The STAS/SEC14 domain-containing protein from Hymenobacter poses a mixed chemical problem. Its site combines helices bearing aliphatic side chains and glutamines with loops that expose backbone groups, an arginine and a glutamate. An antibody Fv must cover the nonpolar surface while finding partners for the polar groups it takes out of water.

Target: MLRLLYHSPTLSIEADEYHGWLYANWRHVPGLPAVQGGCAAILDCLQQTGYCRILNDNRLVCSLWAEAAEWVGRTFMPQLDAAGVRHLAWINARSMYGRLSSSQAVAYTERPHTRLFDDYAEAVAWLRAAEGP

Starting Fv: VH: DVQLQESGPSLVKPSQTLSLTCSVTGDVIKVNRLSWIRKFPGNRLEYMGYVDFDGETAYNPSLKSRISITRDTSKNQYYLDLNSVTTEDTATYYCANVHFQYWGQGTLVTVSA VL: DIVLTQSPATLSVTPGNSVSLSCRASQSVETLLHWYQQKSHESPRLLIKFANLLQSGIPSRFSGSGSGTDFTLSINSVETEDFGMYFCQQTARKHQTFGGGTKLEIK

Folding the sequences together gives this model.
Amino acid sequence: MLRLLYHSPTLSIEADEYHGWLYANWRHVPGLPAVQGGCAAILDCLQQTGYCRILNDNRLVCSLWAEAAEWVGRTFMPQLDAAGVRHLAWINARSMYGRLSSSQAVAYTERPHTRLFDDYAEAVAWLRAAEGP
Amino acid sequence: DVQLQESGPSLVKPSQTLSLTCSVTGDVIKVNRLSWIRKFPGNRLEYMGYVDFDGETAYNPSLKSRISITRDTSKNQYYLDLNSVTTEDTATYYCANVHFQYWGQGTLVTVSA
Amino acid sequence: DIVLTQSPATLSVTPGNSVSLSCRASQSVETLLHWYQQKSHESPRLLIKFANLLQSGIPSRFSGSGSGTDFTLSINSVETEDFGMYFCQQTARKHQTFGGGTKLEIK
């Protein structure tokens, strides 16, 4: 059901072959270069799968990545849109700083359609309701 | 892997409609969005438009009065219709997937009396 | 329309030397700029996506840089198989556009 596509100390990416979306699970946030590297891996996995929905999980992120938030919002989100991503369900970090960073990133763009969640099951339900290929 | 292949007439008379088919085999989900691109004599590339997996289209403004891009998901085929062609529409026509990583081989269409 | 201007139109190089190809956009395309190679009688081949993301199977001597309006494709130590046409493409707008191309040829 889940097939591993990419793994690093910072990020694992799995193809959810039952739902037809990418599951990106982040763990450490050492800074902007690591964020950029993980985002490049996500783009590569989109090309491998052709999926248009992403479940982005930050529950294990325990540090502030605010310096990357603008880059994610202004650069990465438009890249996702250009790569055909329609919906992004983003599960918040447990920490206040991670939550602030996610909110900042999402505020920079309207596309892809992005929604923040605290609960995994609610994120999955929302993403399932979105149409995919 | 996914494979795309263009097919259709190689010669079309002026004022007629140019109709091409892009057939997709293999891992068809990787198409997601199908684009048509053409290359004119002299190596100039022109983006013509796309049809998305949900049927949404977008067309080159210079072509929008003459172009139609459609699909038949049951056959994994995509179609280009270009109305009222002139000799200036002579080009090699390509189809490509959403990431532009898979392209058909291209088909040369000559518009001549 | 966003116009992409590629320079030079033709670039002659001796194999083993390095080159840089320029693509300039009439309006900012941020990082939504991509590079292709096209050899005679072949379909375009994607080299670089999003200004600097090298595609799988493309030799590491290729690299891309830039953002906004000014972009560069670099080829370190050009090999004989690299000769052909190079195009840039923007996807920042629904109407996408290509540059006029740079021909890379043997000196």

All structures and changes in binding here come from computation, not experiment. Numbering runs sequentially along each chain; antibody residues are marked heavy or light, and unmarked residues are the target's.

Initially, the heavy chain mainly faces the loops, with heavy D52 and heavy D54 salt-bridged to R86, while the light chain lies across the helices.

## Design 1

Heavy F53Y adds a hydroxyl to the CDR-H2 ring lying against C52, R86, G132 and P133, while light L32G removes the CDR-L1 side chain covering P78 and Q79. The pair comes out far behind the start in the prediction, with no reliable pose. Glycine plausibly costs both packing and loop rigidity, though the edits are not separated.

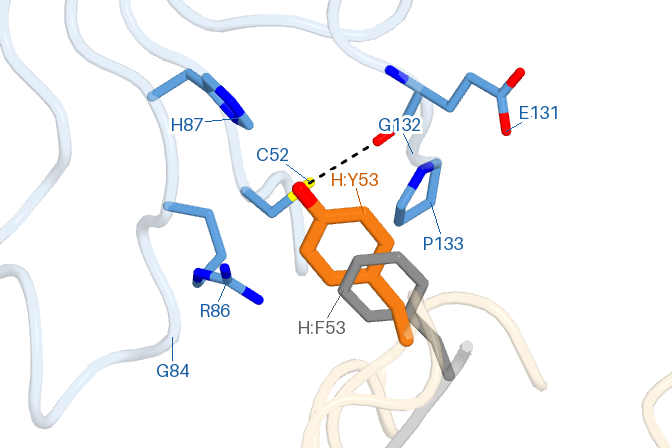
Heavy F53Y near C52, R86 and P133, with the old side chain gray, the new orange and target residues blue. The close-ups each come from a single predicted structure, whose polar contacts are dashed; a bond that most other predictions lack is treated as absent in the text.

## Design 2

Heavy I29M changes the CDR-H1 contact with Y51, while heavy F53I and light L32I put isoleucine at the two positions just tried. The prediction is about level with the start, which is retained. Heavy M29 only grazes T49, heavy I53 holds no consistent contact, and light I32 meets P78 and A82. A new hydrogen bond from heavy Q101 to Q47 may offset the lost packing.

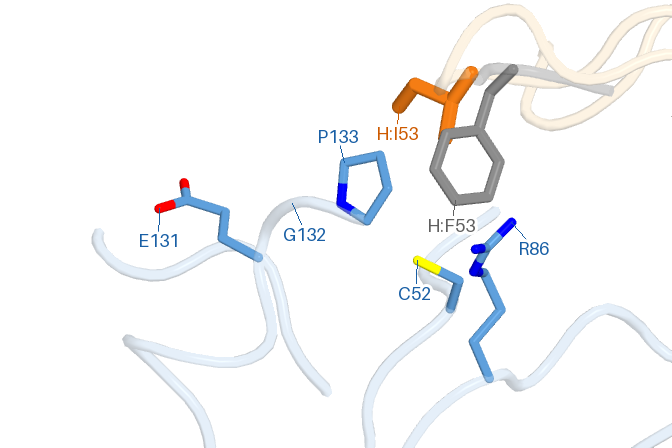
Heavy F53I beside C52, R86 and P133.

## Design 3

Light L32F alone replaces the leucine over P78 and Q79 with an aromatic ring. In the prediction it falls far behind, and the Fv cannot be placed confidently. The space against this helix probably cannot take a larger, rigid group.

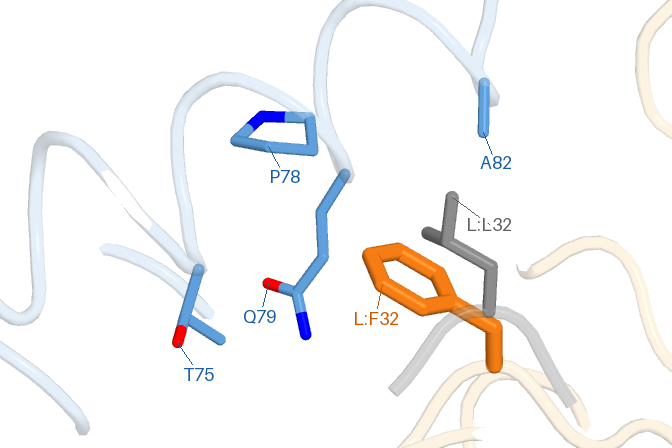
Light L32F facing P78, Q79 and A82.

## Design 4

Light T31D replaces a CDR-L1 threonine that touches T75 and hydrogen-bonds to Q79. It comes out far behind in the prediction. No dependable pose emerges, but aspartate lacks threonine's methyl and hydroxyl donor, and partly burying its charge would likely be costly.

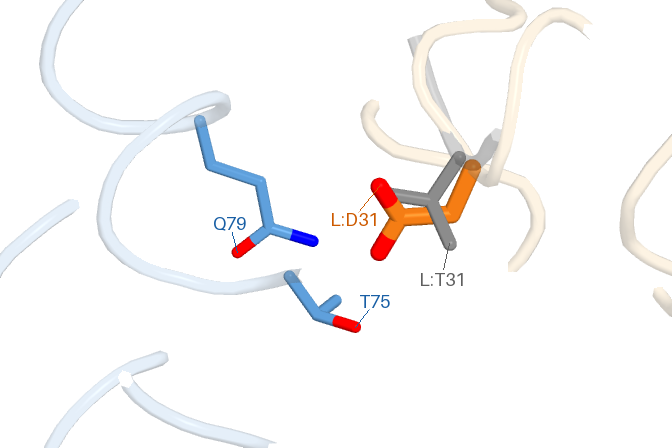
Light T31D laid onto the earlier pose, near T75 and Q79.

## Design 5

Light L53Y enlarges a CDR-L2 residue resting on A40. This one comes out ahead in the prediction and becomes the best design so far. Tyrosine keeps A40 and also reaches L43, so the gain probably comes from covering more nonpolar helix surface.

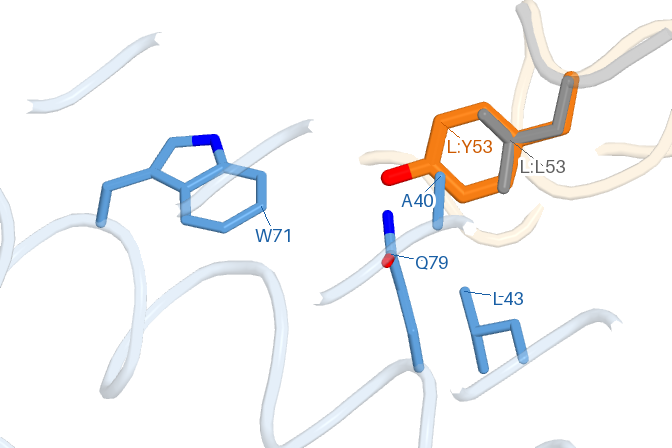
Light L53Y with A40, L43 and Q79.

## Design 6

Heavy F53Y returns to the ring against C52, R86 and E131 through P133, now with heavy V98I in CDR-H3, where valine skims A83 and G84. The prediction puts the pair ahead, and both edits carry forward. Contacts at the edited positions change little, although light Y53 gains a hydrogen bond to Q79. Neither edit can be credited alone, but the result points to light L32G as the trouble in design 1.

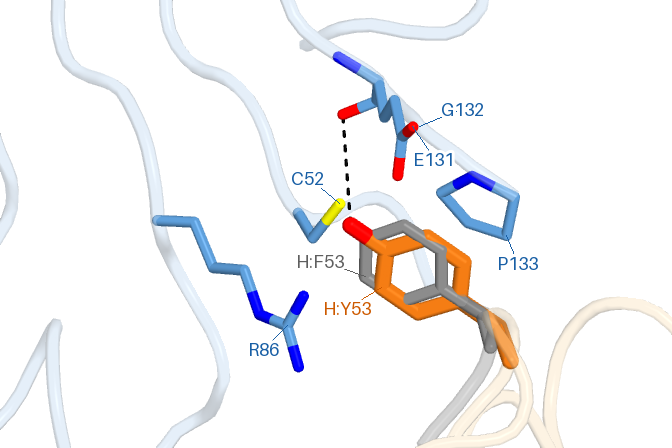
Heavy F53Y among C52, R86, G132 and P133.

## Design 7

Heavy D54E lengthens an acid paired with R86 and close to E131. In CDR-L2, light F50M replaces the ring on L43, Q79 and A82, and light Q55S shortens a hydrogen-bond partner of Q47. Together they land far behind the best design so far in the prediction, without a settled pose. Lost ring packing or altered polar reach could each be responsible.

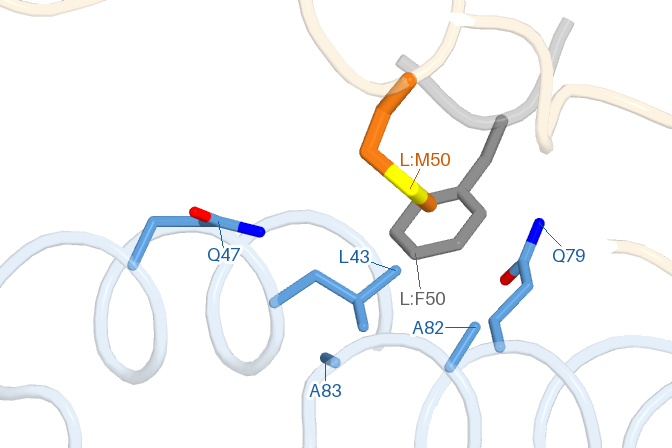
Light F50M near L43, Q79 and A82.

## Design 8

Light E30Y and the framework edit light K49Q alter residues that just brush P78 and Q47, respectively. Light Y53E replaces the tyrosine covering A40 and L43 and bonding to Q79. The predicted result is far behind, its pose uncertain. A carboxylate on that nonpolar patch is a likely culprit, though it is not tested alone.

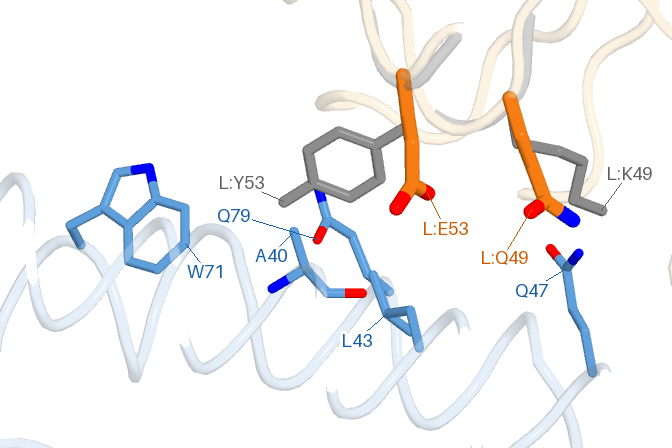
Light Y53E and light K49Q laid onto the earlier pose, near A40, L43, Q47 and Q79.

## Design 9

Heavy Y53F restores phenylalanine against C52, R86, G132 and P133, and light F50T shrinks the residue spanning L43, Q79 and A82. This design trails far behind in the prediction and finds no convincing placement. Since earlier designs accommodate heavy F53, suspicion falls on losing the light-chain ring.

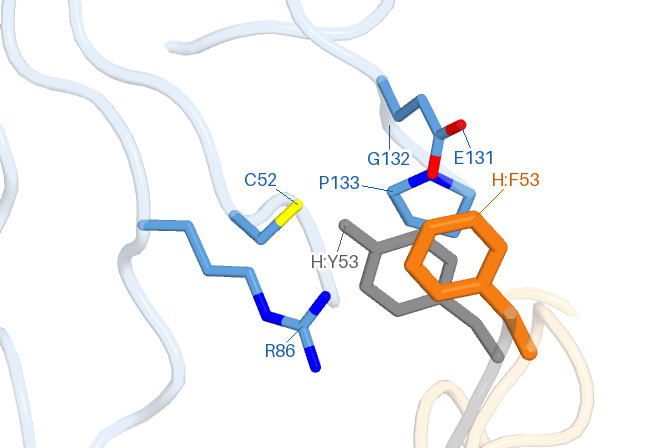
Heavy Y53F on the earlier pose, beside C52, R86 and P133.

## Design 10

Heavy N32P replaces the CDR-H1 asparagine bonded to the G50 backbone, heavy D52N neutralizes a partner of R86, and heavy I98K puts a charge where isoleucine grazes A83 and G84. The prediction leaves the trio far behind. With no trustworthy pose, the cause is conjecture: proline cannot donate a hydrogen bond, and the other edits make the surface facing R86 more positive.

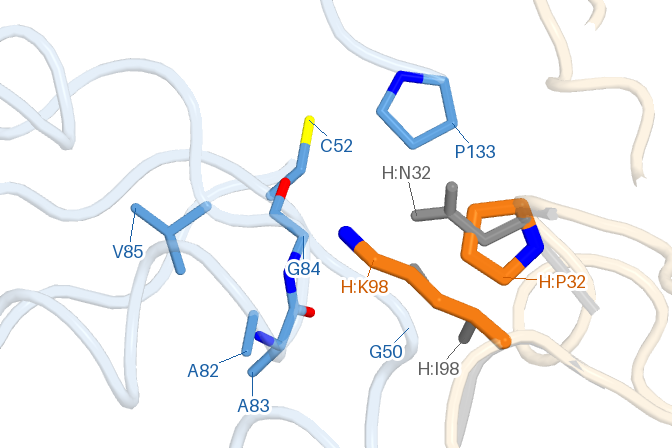
Heavy N32P and heavy I98K on the earlier pose, near G50, A83 and G84.

## Design 11

Heavy N32Y puts a ring at the G50 backbone contact, heavy Y53H changes the ring against C52 and R86, and heavy I98V restores valine near A83 and G84. These come out far behind in the prediction, leaving the pose unresolved. Valine is tolerated earlier, so crowding near G50 or poorer packing by histidine seems more likely.

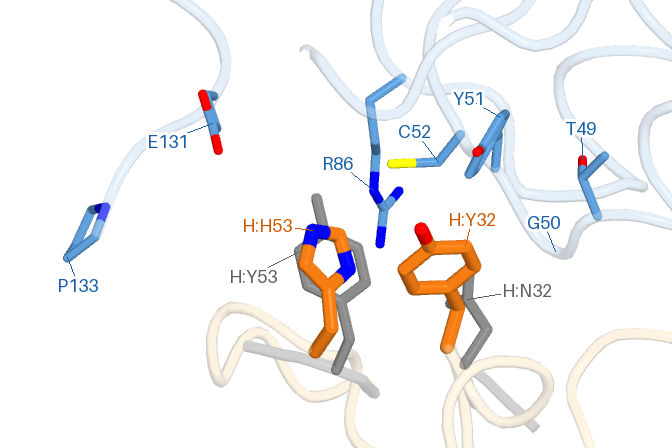
Heavy N32Y and heavy Y53H around G50, C52 and R86.

## Design 12

Heavy E56Q neutralizes another CDR-H2 acid salt-bridged to R86, and light Q55L removes an amide bonded to Q47. In the prediction, the pair finishes far behind. Heavy Q56 has no lasting contact, light L55 scarcely reaches Q47, and light Y53 loses its bond to Q79. Heavy I98 now packs against A83 and G84, and heavy Q101 bonds to Q47, but these gains apparently cannot repay the polar losses.

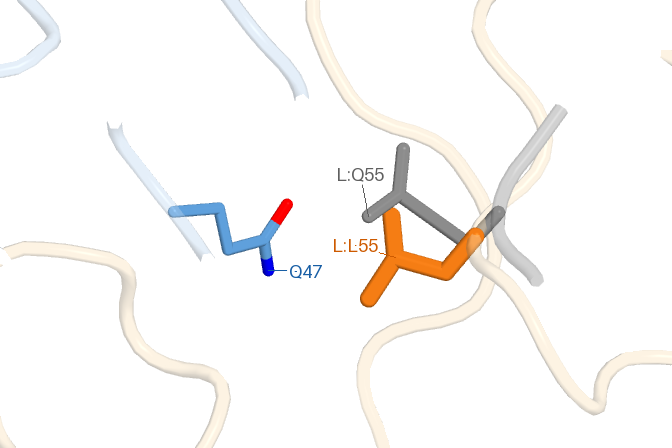
Light Q55L next to Q47.

## Design 13

Light L32W enlarges the leucine now touching Q79 and A82, while light Y53S removes the ring from A40, L43 and Q79. The design comes out far behind in the prediction, with no well-defined pose. Tryptophan probably crowds the helix, as phenylalanine seems to, and serine is likely too short to replace tyrosine's contacts.

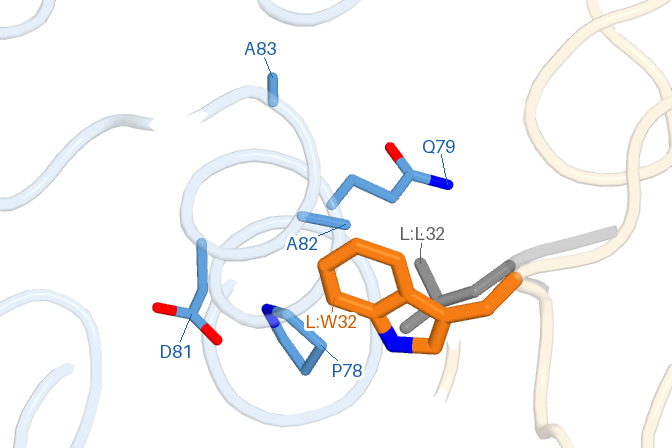
Light L32W on the earlier pose, facing P78, Q79 and A82.

## Design 14

Heavy Q101N shortens a CDR-H3 amide lying against Q47. Light E30L and, in CDR-L3, light T91K change residues in marginal contact with P78 and A82, respectively. The combination moves ahead in the prediction and becomes the best design so far. Heavy N101 stays on Q47, light L30 packs against P78, and light K91 hydrogen-bonds to the A82 backbone. Light K49 also bonds to Q47, and light F50 extends to A83. Leucine suits proline's nonpolar ring and lysine can reach a carbonyl, so firmer peripheral contacts may explain the shared gain.

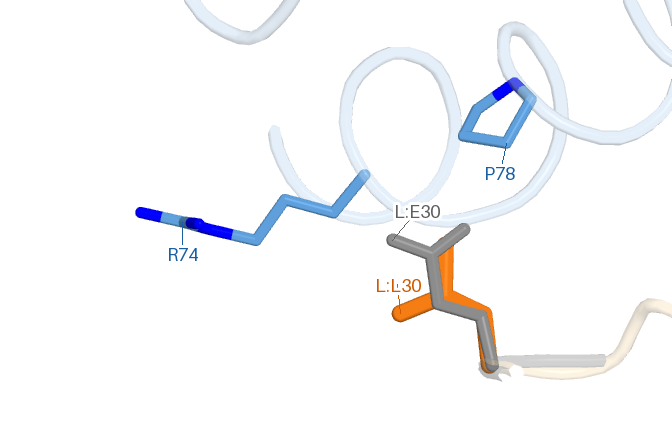
Light E30L beside R74 and P78.

## Design 15

Heavy Y53D replaces the ring against C52, G132 and P133, which now also hydrogen-bonds to R86 and the E131 backbone. Light L32I reshapes the contact with P78, Q79 and A82, and light F50Y adds a hydroxyl over L43, Q79, A82 and A83. The prediction places this far behind. Heavy D53 disengages, while light I32 keeps its neighbors. Light Y50 bonds to the Q79 backbone but leaves A82 and A83; heavy H99 loses packing against L46, as does light Y53 against Q79. Lost aromatic packing seems the likeliest cost.

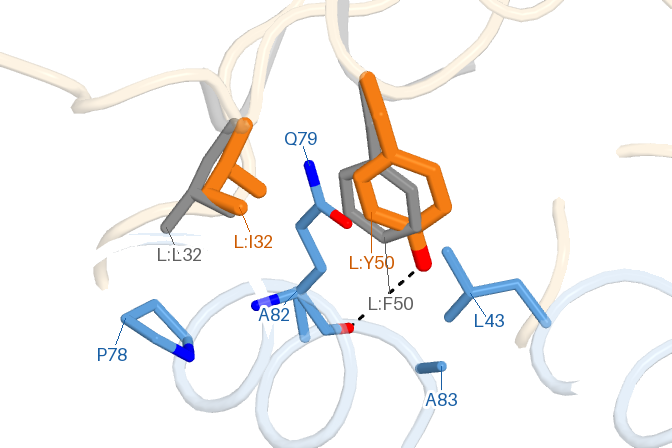
Light F50Y and light L32I with L43, P78, Q79, A82 and A83.

## What this target wants

Design 14 is the best overall, far ahead of the start in the prediction, with a confidently modelled interface. It carries heavy F53Y, V98I and Q101N, and light E30L, L53Y and T91K.

Final Fv: VH: DVQLQESGPSLVKPSQTLSLTCSVTGDVIKVNRLSWIRKFPGNRLEYMGYVDYDGETAYNPSLKSRISITRDTSKNQYYLDLNSVTTEDTATYYCANIHFNYWGQGTLVTVSA VL: DIVLTQSPATLSVTPGNSVSLSCRASQSVLTLLHWYQQKSHESPRLLIKFANYLQSGIPSRFSGSGSGTDFTLSINSVETEDFGMYFCQQKARKHQTFGGGTKLEIK

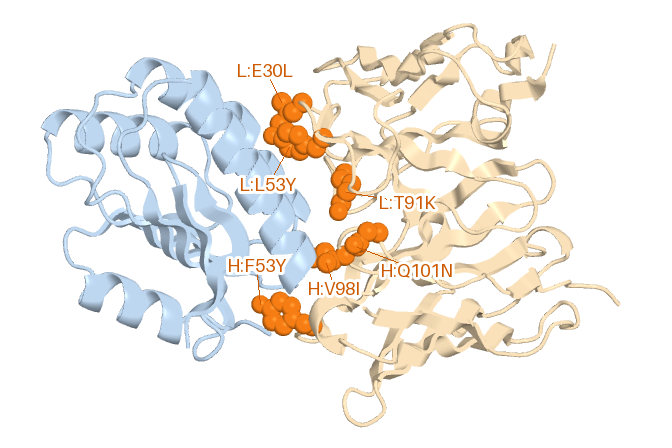
The final complex, with the target pale blue, the binder pale orange and side chains changed from the start as orange spheres.

At the target's loops, the predictions favor tyrosine or phenylalanine at heavy 53, with acids at heavy 52, 54 and 56 around R86. Heavy N32 and heavy H99 hydrogen-bond to the backbone at G50 and L46, though the histidine is never varied.

Across the helices, they favor phenylalanine at light 50, tyrosine at light 53, a leucine-sized aliphatic at light 32, and neutral hydrogen-bonding side chains at light 31 and 55 for Q79 and Q47. Light L30 and light K91 add peripheral contacts as part of a favorable combination.

Single edits argue against phenylalanine at light 32 and aspartate at light 31. Combined edits suggest, less certainly, avoiding glycine or tryptophan at light 32, small or charged replacements for the interface rings, and neutralizing the acids around R86.